# Fitting a helical minibinder to diadenosine hexaphosphate hydrolase

The binder covers a surface of diadenosine hexaphosphate hydrolase where strands carrying aromatic and aliphatic side chains are bordered by loops and charged helices. It has 63 residues and three helices. All structures and binding effects described here come from computation, not experiment.

Target sequence: MSMSLYYKKIREKLGHELIFMPSVAAVIKNEQEDILFQYPGGEYWSLPAGAIEPGETPEEAVVREVWEETGLKVQVKKQKGVFGGEEYRHTYPNGDQVEYIVVVFECEITSGKLKSIDGESLKLQYFSLSEKPPLALPYPDKIFL

Starting binder: MFFLFYYLYFYGDNEAFNRLFKLYQYLAERAEDPEELKRYYDIFMAAATLIAAEEERRRRAAQ

Modelled complex:
């Protein structure tokens, strides 16, 4: 998918100042009810997630992001909540400030094979809820139930 | 992945960044343990930050 000029234009105009980034994340469960997470190699794991592009519904965005990041085709089963606020704010190393507003969806796999992103790089792994890895954003546990 | 993909959303039309990201993906796919992956991630983030700063200077100079 081509990158949105909208986000680039906003950052160019505002420099490092805080922007809001409307976003989506997916809770995807396997047959054992374990939850899919990604690991890029930093301190934290994450749900499959990304920014909503101009013109997309939140549901369209989460389906696209899941496909791009995991190779799974999903459909939205239900919305688990909308999250934001200061705990969803991050300052990147270059000084850019972003505050995420995240619509979390539970998604059902319809097809596709989970891509092993050469395992160790963008590792995709299911965890039971009791063994949930540390996450960068403080989603309440209820999104996983 | 918000944090890793942040620079792609805002700086991804920079050729040096795109080459760096492809190298990161290649190395990360072949990392054999979490410590090796963490080293690649840290190097990527540091280099990406420098490229983002250079792109900012270039964009300001063009205005």
């Amino acid at each position: 998918m081509s990158m949105s000029l909208y986000y680039k234009k906003i950052r160019e105009k505002l420099g490092h100042e805080l922007i809001f980034m409307p976003s989506v994340a997916a809770v995807i469960k396997n047959e054992q009810e374990d939850i899919l997470f990604q690991y890029p190699g930093g301190e934290y794991w994450s749900l499959p997630a990304g920014a909503i592009e101009p013109g997309e519904t939140p549901e369209e965005a989460v389906v696209r992001e899941v496909w791009e990041e995991t190779g799974l085709k999903v459909q939205v089963k239900k919305q688990k909540g909308v999250f934001g606020g200061e705990e969803y704010r991050h300052t990147y190393p270059n000084g850019d400030q972003v505050e995420y507003i995240v619509v979390v969806f539970e998604c059902e796999i319809t097809s596709g094979k989970l891509k092993s992103i050469d395992g160790e790089s963008l590792k995709l792994q299911y965890f039971s809820l009791s063994e949930k890895p540390p996450l960068a954003l403080p989603y309440p546990d209820k999104i996983f139930l | 992945m918000f944090f890793l993909f942040y620079y792609l959303y805002f700086y991804g039309d920079n050729e040096a960044f795109n080459r760096l990201f492809k190298l990161y993906q290649y190395l990360a796919e072949r990392a054999e343990d979490p410590e090796e992956l963490k080293r690649y991630y840290d190097i990527f983030m540091a280099a990406a930050t420098l490229i983002a700063a250079e792109e900012e200077r270039r964009r300001r100079a063009a205005q």

Each mutant is built on the baseline, the best design so far, and compared with it. All mutations are in the binder, and residues of the hydrolase are marked as the target's.

## Around target D96

The first mutant is Y11D/A28N/E29K. Y11 hydrogen-bonds to target D96, E29 rests against target I117, and A28 has no lasting contact. These mutations are predicted to compromise affinity. No reliable binding pose emerges, though an aspartate facing target D96 could plausibly replace a hydrogen bond with repulsion.

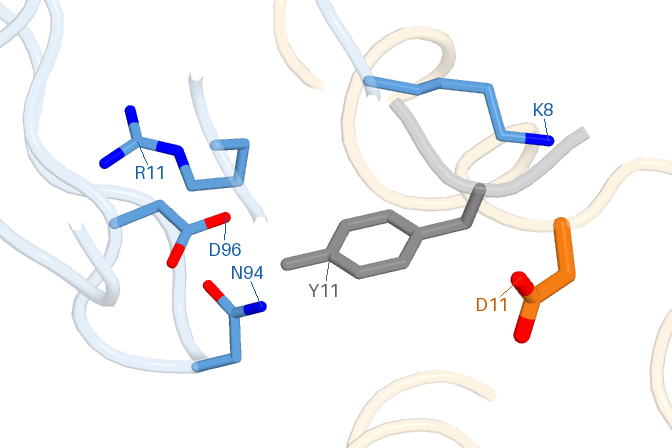
Y11D near target K8, R11, N94 and D96, with the old side chain gray, the new one orange and target residues blue. Here and below, any dashes link polar atoms that lie close in one sampled model; the discussion ignores those that don't recur across predictions.

Y11V/E56N/R60K changes the same tyrosine, along with E56, which lies near the like-charged target D96, and R60, which has no regular partner. By the model's reckoning, this variant is a far weaker binder than the baseline. Its placement is again uncertain. Valine cannot supply the tyrosine's hydrogen bond, but the accompanying mutations may also contribute.

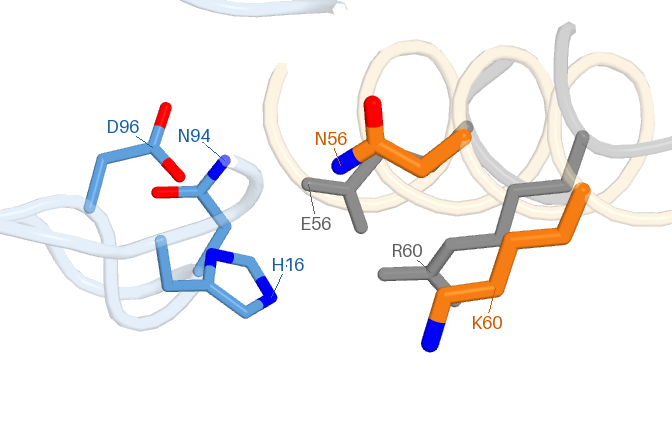
E56N and R60K near target H16, N94 and D96, with the mutant laid onto the baseline pose.

## The end of helix 1 and its surroundings

In Y9S/E56R, the tyrosine being replaced packs against target M21 and hydrogen-bonds to target E65, while E56 again starts near target D96. Put simply, the modelled binder sticks to the target about as before. S9 bonds to the backbone of target M1 and M3, and R56 forms a salt bridge with target D96 but approaches the positive target R11. Gains and losses may cancel, and the baseline stays.

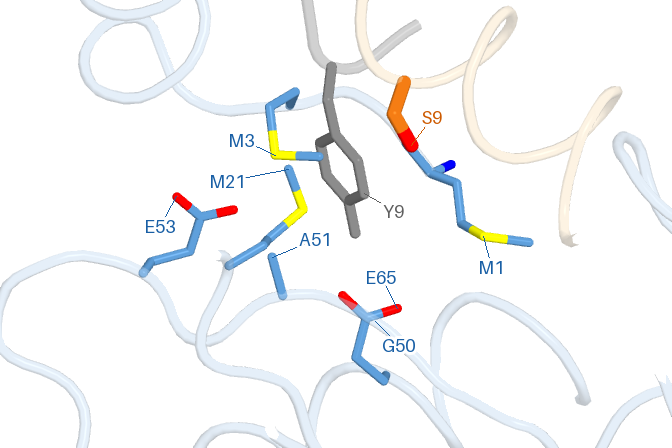
Y9S among target M1, M3, M21 and E65.

L8Y/D13E alters a leucine that grazes target M3 and an aspartate that forms a salt bridge with target K8. The mutations spare predicted affinity and are not carried forward. Neither new side chain holds a contact, while Y11 now packs against target R11 and D96. The salt bridge therefore seems dispensable, or its loss is compensated.

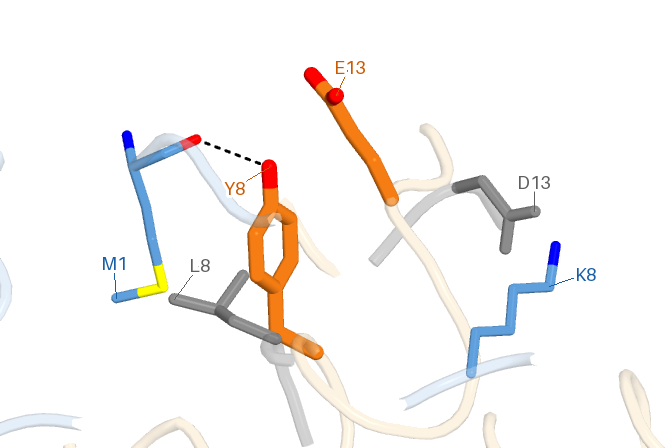
D13E and L8Y with target M1 and K8.

Next comes F10M/P34R. F10 lies against target Y7, R11, I19 and M21, whereas P34 has no stable contact. The model rates this variant a stronger binder, and it becomes the baseline. M10 retains only the packing on target Y7 and R11. R34 reaches target Y39, W45 and L122, hydrogen-bonding to target Q125 and the backbone of target S121 and L122. The long, polar arginine offers an attractive explanation, although neither mutation is tested alone.

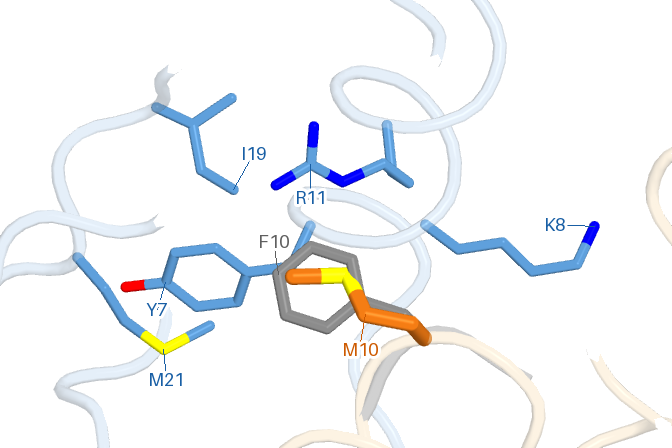
F10M beside target Y7, R11, I19 and M21.

L8D/Y9N/L37V changes the leucine near target M3, the tyrosine contacting target M21, A51 and E65, and a leucine packed against target Y39, P40 and K123. In the prediction, these make the binder stick less tightly. D8 sits near the negative target E120, N9 touches only target M3, and V37 hardly reaches its neighbours. Repulsion and reduced packing are both likely costs.

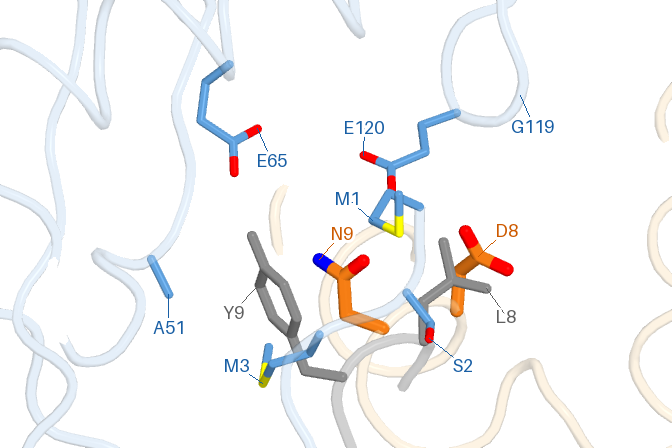
Y9N and L8D near target M3, A51, E65 and E120.

## The binder's N-terminus and the target loop around N94

In F2P/F21Y/A53L, only F2 starts with lasting contacts, against target S23, A49, Y100 and L137. The mutations boost predicted affinity, and all are carried forward. The pose shifts: P2 rests on target P40, S46 and A136, while binder M1 takes up packing on target Y100 and a backbone hydrogen bond to target Y92. Y21 bonds to the backbone of target E120, and L53 packs against target N94. R34 loses several partners, so the gain may reflect a reseating of the whole binder.

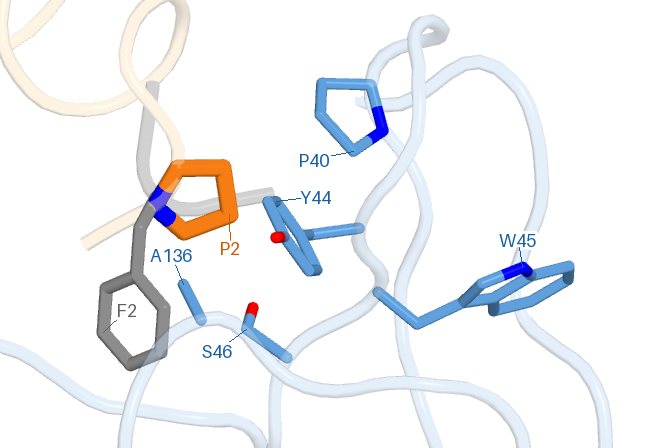
F2P near target P40, S46 and A136, with the old binder laid onto the new pose.

A52V enlarges an alanine that touches target N94. By the model's reckoning, the variant is a weaker binder than the baseline. Valine touches the same residue, but the pose moves. P2 leaves target P40 and S46 and takes over the backbone bond to target Y92 from binder M1. In this setting, the extra bulk may disturb the seating of the distant N-terminus.

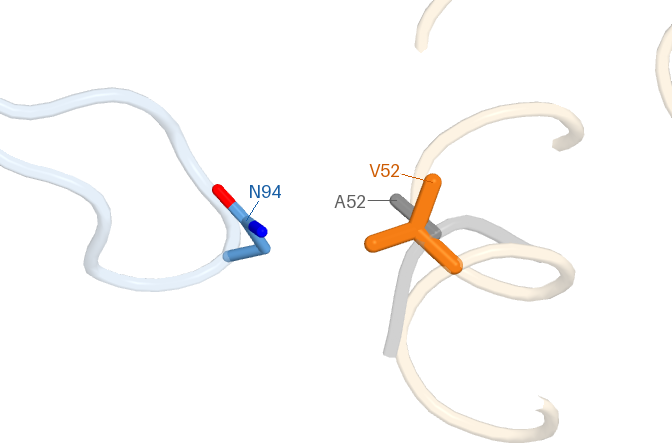
A52V beside target N94.

P2I/Y7F/Y11N replaces the proline on target P40, S46 and A136 and two tyrosines: Y7 bonds to the backbone of target N94, and Y11 to target N94 and D96. Put simply, the binder is expected to stick less tightly. In a shifted pose, I2 packs against target Y100 and L137, F7 packs without a hydrogen bond, and N11 has no lasting partner. Losing the tyrosine hydroxyls probably contributes, as may the lost backbone bond of binder M1.

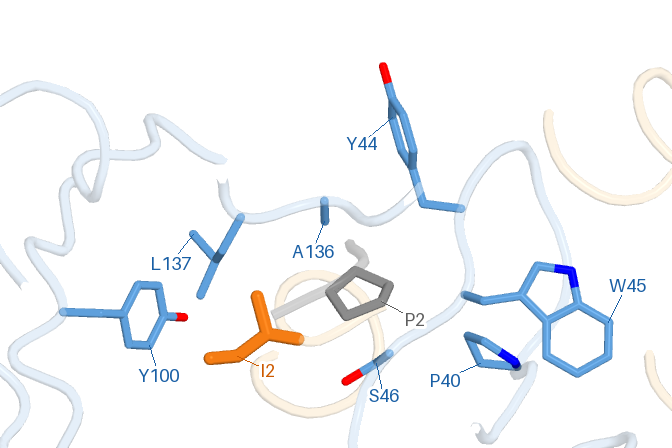
P2I among target P40, S46, Y100, A136 and L137.

## Along helix 1, from target Y92 to E65

Y9K/N18R changes a tyrosine that now bonds to target S4 and E53 and packs against target Y7, M21 and A51, plus an asparagine with no regular contact. The mutations compromise computed affinity. K9 touches only target M3, and R18 finds no partner. Here the lysine appears to give up the ring's contacts for little in return.

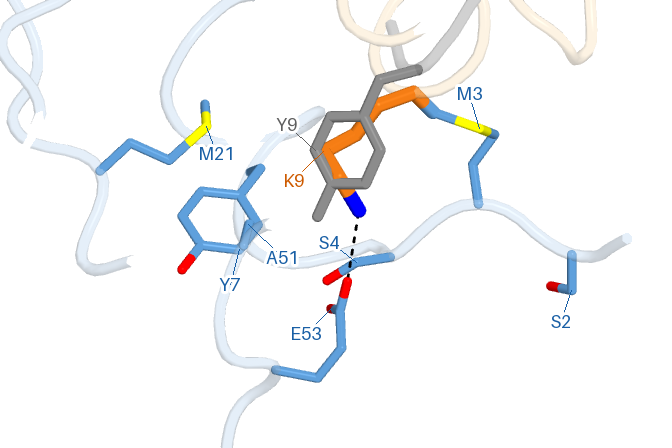
Y9K near target M3, S4, M21 and E53.

F3P replaces a phenylalanine lying against target Y92 and P93. The model judges this variant a stronger binder, making it the new baseline. P3 keeps only the contact with target Y92, but F5 and L8 now pack against target E120, and Y21 bonds to the backbone of target G119. Proline is often well suited to a helix's first turn and may help position the residues that follow. As a single mutation, it can take the credit.

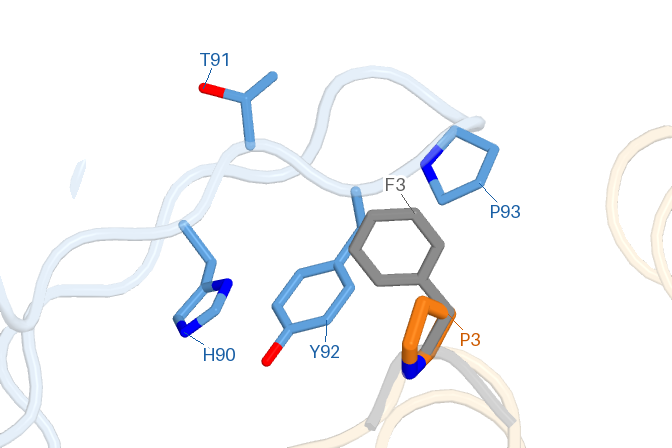
F3P beside target H90, Y92 and P93.

In M1A/Y6L/Y7L, the methionine contacts target M1, Y92 and Y100. Y6 hydrogen-bonds to target R11 and D96 and packs against target Y92 and V98, and Y7 bonds to the backbone of target N94. The changes make the binder stick far less tightly in the model. No dependable pose remains. Leucine offers neither a flat ring nor a hydroxyl, and alanine lacks methionine's reach, so several anchors are probably lost together.

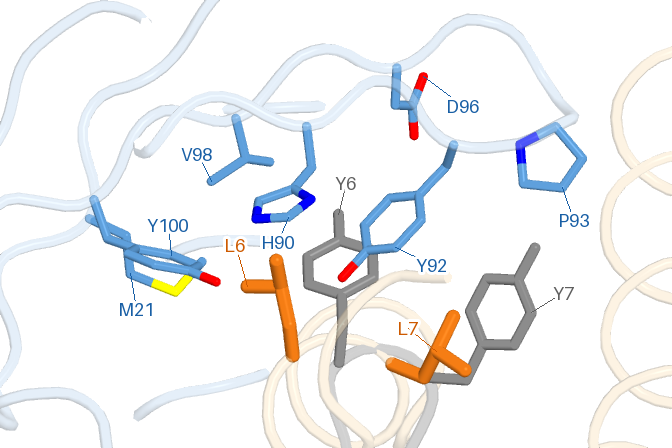
Y6L and Y7L near target Y92, P93, D96 and V98.

Y9K/N18R is now applied to the baseline containing P3. Here Y9 bonds to target E53 and packs against the target's N-terminus, Y7, M21 and A51, while N18 still has no partner. This time the mutations spare predicted affinity, and the baseline stays. R18 remains unengaged, but K9 touches target M3 and forms salt bridges with target E65 and E69. These may repay the lost ring contacts, illustrating how the same mutations can fare differently on different baselines.

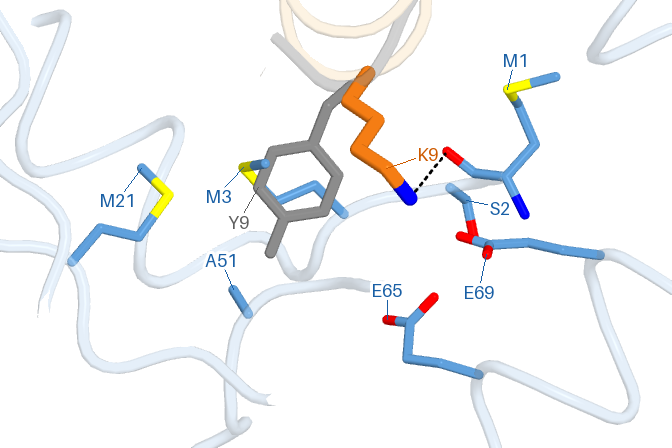
Y9K near target M3, M21, E65 and E69.

M1Q/L53D/E55T alters the methionine at target M1, Y92 and Y100, the leucine on target N94, and a glutamate paired with target K8. By the model's reckoning, this is a weaker binder than the baseline. Q1 preserves the backbone bond to target Y92 and the packing on target Y100. However, D53 only brushes target N94, T55 loses the salt bridge, and E56 parts from target H16. The cost may thus lie mainly in helix 3.

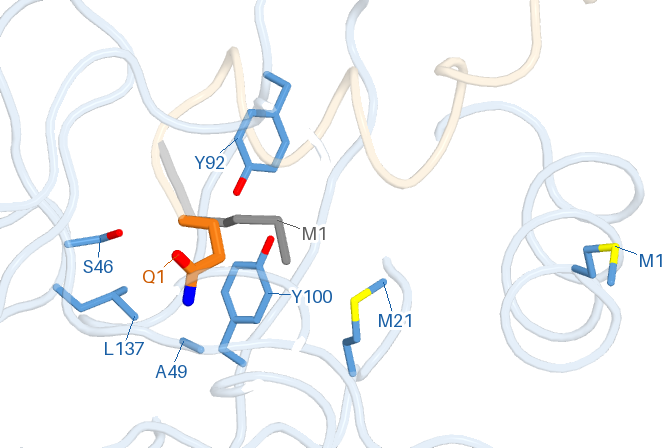
M1Q near target M1, Y92 and Y100.

Y6F/Y9Q/Y24S replaces three tyrosines. Y6 bonds to target R11 and D96, Y9 bonds to target E53 amid broad packing, and Y24 bonds to the backbone of target P40 and touches target L122. Put simply, the binder is predicted to stick far less tightly. The model cannot place it with confidence. Phenylalanine keeps the ring at position 6 but not its hydroxyl, a plausible cost that cannot be separated from the other changes.

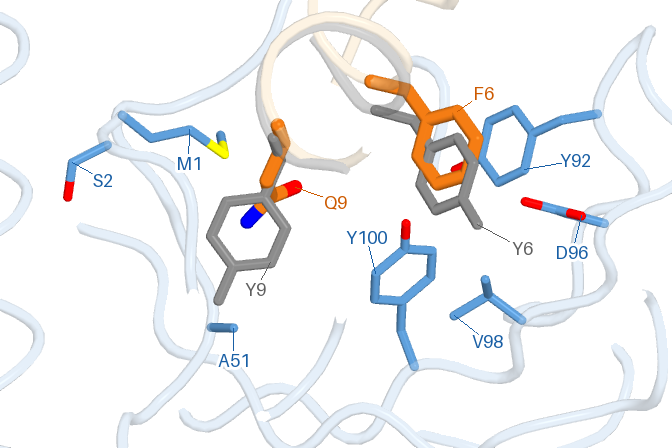
Y9Q and Y6F near target A51, Y92, D96 and V98, with the mutant laid onto the baseline pose.

In F5I/Y9R/A52V, F5 starts against target Q38, P40, E120 and S121, Y9 has the contacts just described, and A52 grazes target N94. The mutations boost predicted affinity and are carried forward. I5 keeps only target P40, and V52 packs against target N94. R9 forms salt bridges with target E65, E69 and E120, plus hydrogen bonds involving the backbone at target S2, M3 and A49. Its broad, positive guanidinium group likely suits this acidic cluster, although its effect is not isolated. A52V, unfavorable alone on an earlier baseline, may be helping or merely tolerated.

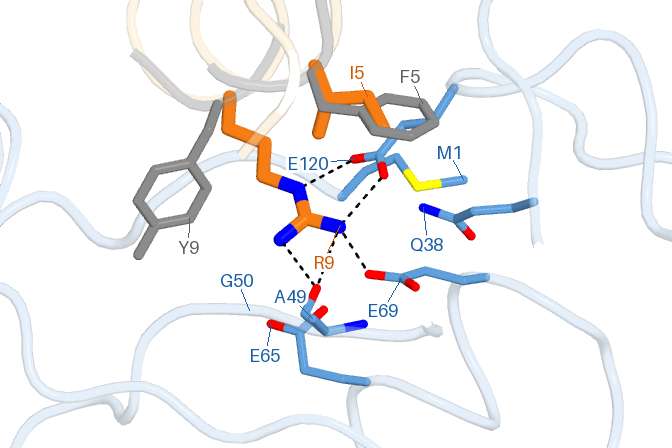
Y9R and F5I near target Q38, A49, E65, E69 and E120.

## What this target wants from a binder

The best design is the last mutant, which combines F2P, F3P, F5I, Y9R, F10M, F21Y, P34R, A52V and A53L. It is predicted to bind far better than the start, with a confidently modelled interface.

Final binder: MPPLIYYLRMYGDNEAFNRLYKLYQYLAERAEDREELKRYYDIFMAAATLIVLEEERRRRAAQ

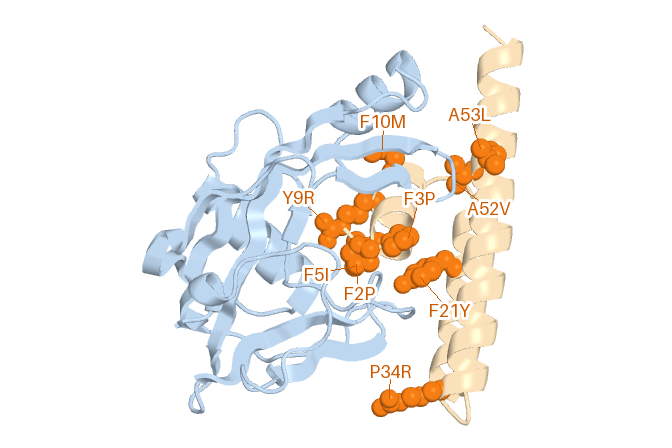
The final complex, with the target pale blue, the binder pale orange and side chains that differ from the start shown as orange spheres.

The predictions favor an interface carried mainly by helix 1. Tyrosines at binder positions 6, 7 and 11 supply hydrogen bonds to target R11, N94 and D96. Every mutant replacing any of them fares worse, though always alongside other mutations. Position 9 does best with arginine, in a design where it reaches target E65, E69 and E120.

At the binder's N-terminus, the predictions favor prolines at positions 2 and 3, with the clearest evidence for P3, and a backbone hydrogen bond from residue 1 to target Y92. Nonpolar side chains at positions 5, 10 and 53 pack against target P40, R11 and N94, respectively, while Y21 and Y24 bond to the target backbone. R34 is absent from the final contacts, so its value is uncertain.

The predictions argue against stripping out the helix 1 hydroxyls at positions 6, 7 and 11, placing acidic side chains beside target D96 or E120 at positions 11 and 8, and shortening the side chains at positions 37 and 53. Positions 9 and 52 are best judged afresh whenever the rest of the binder changes.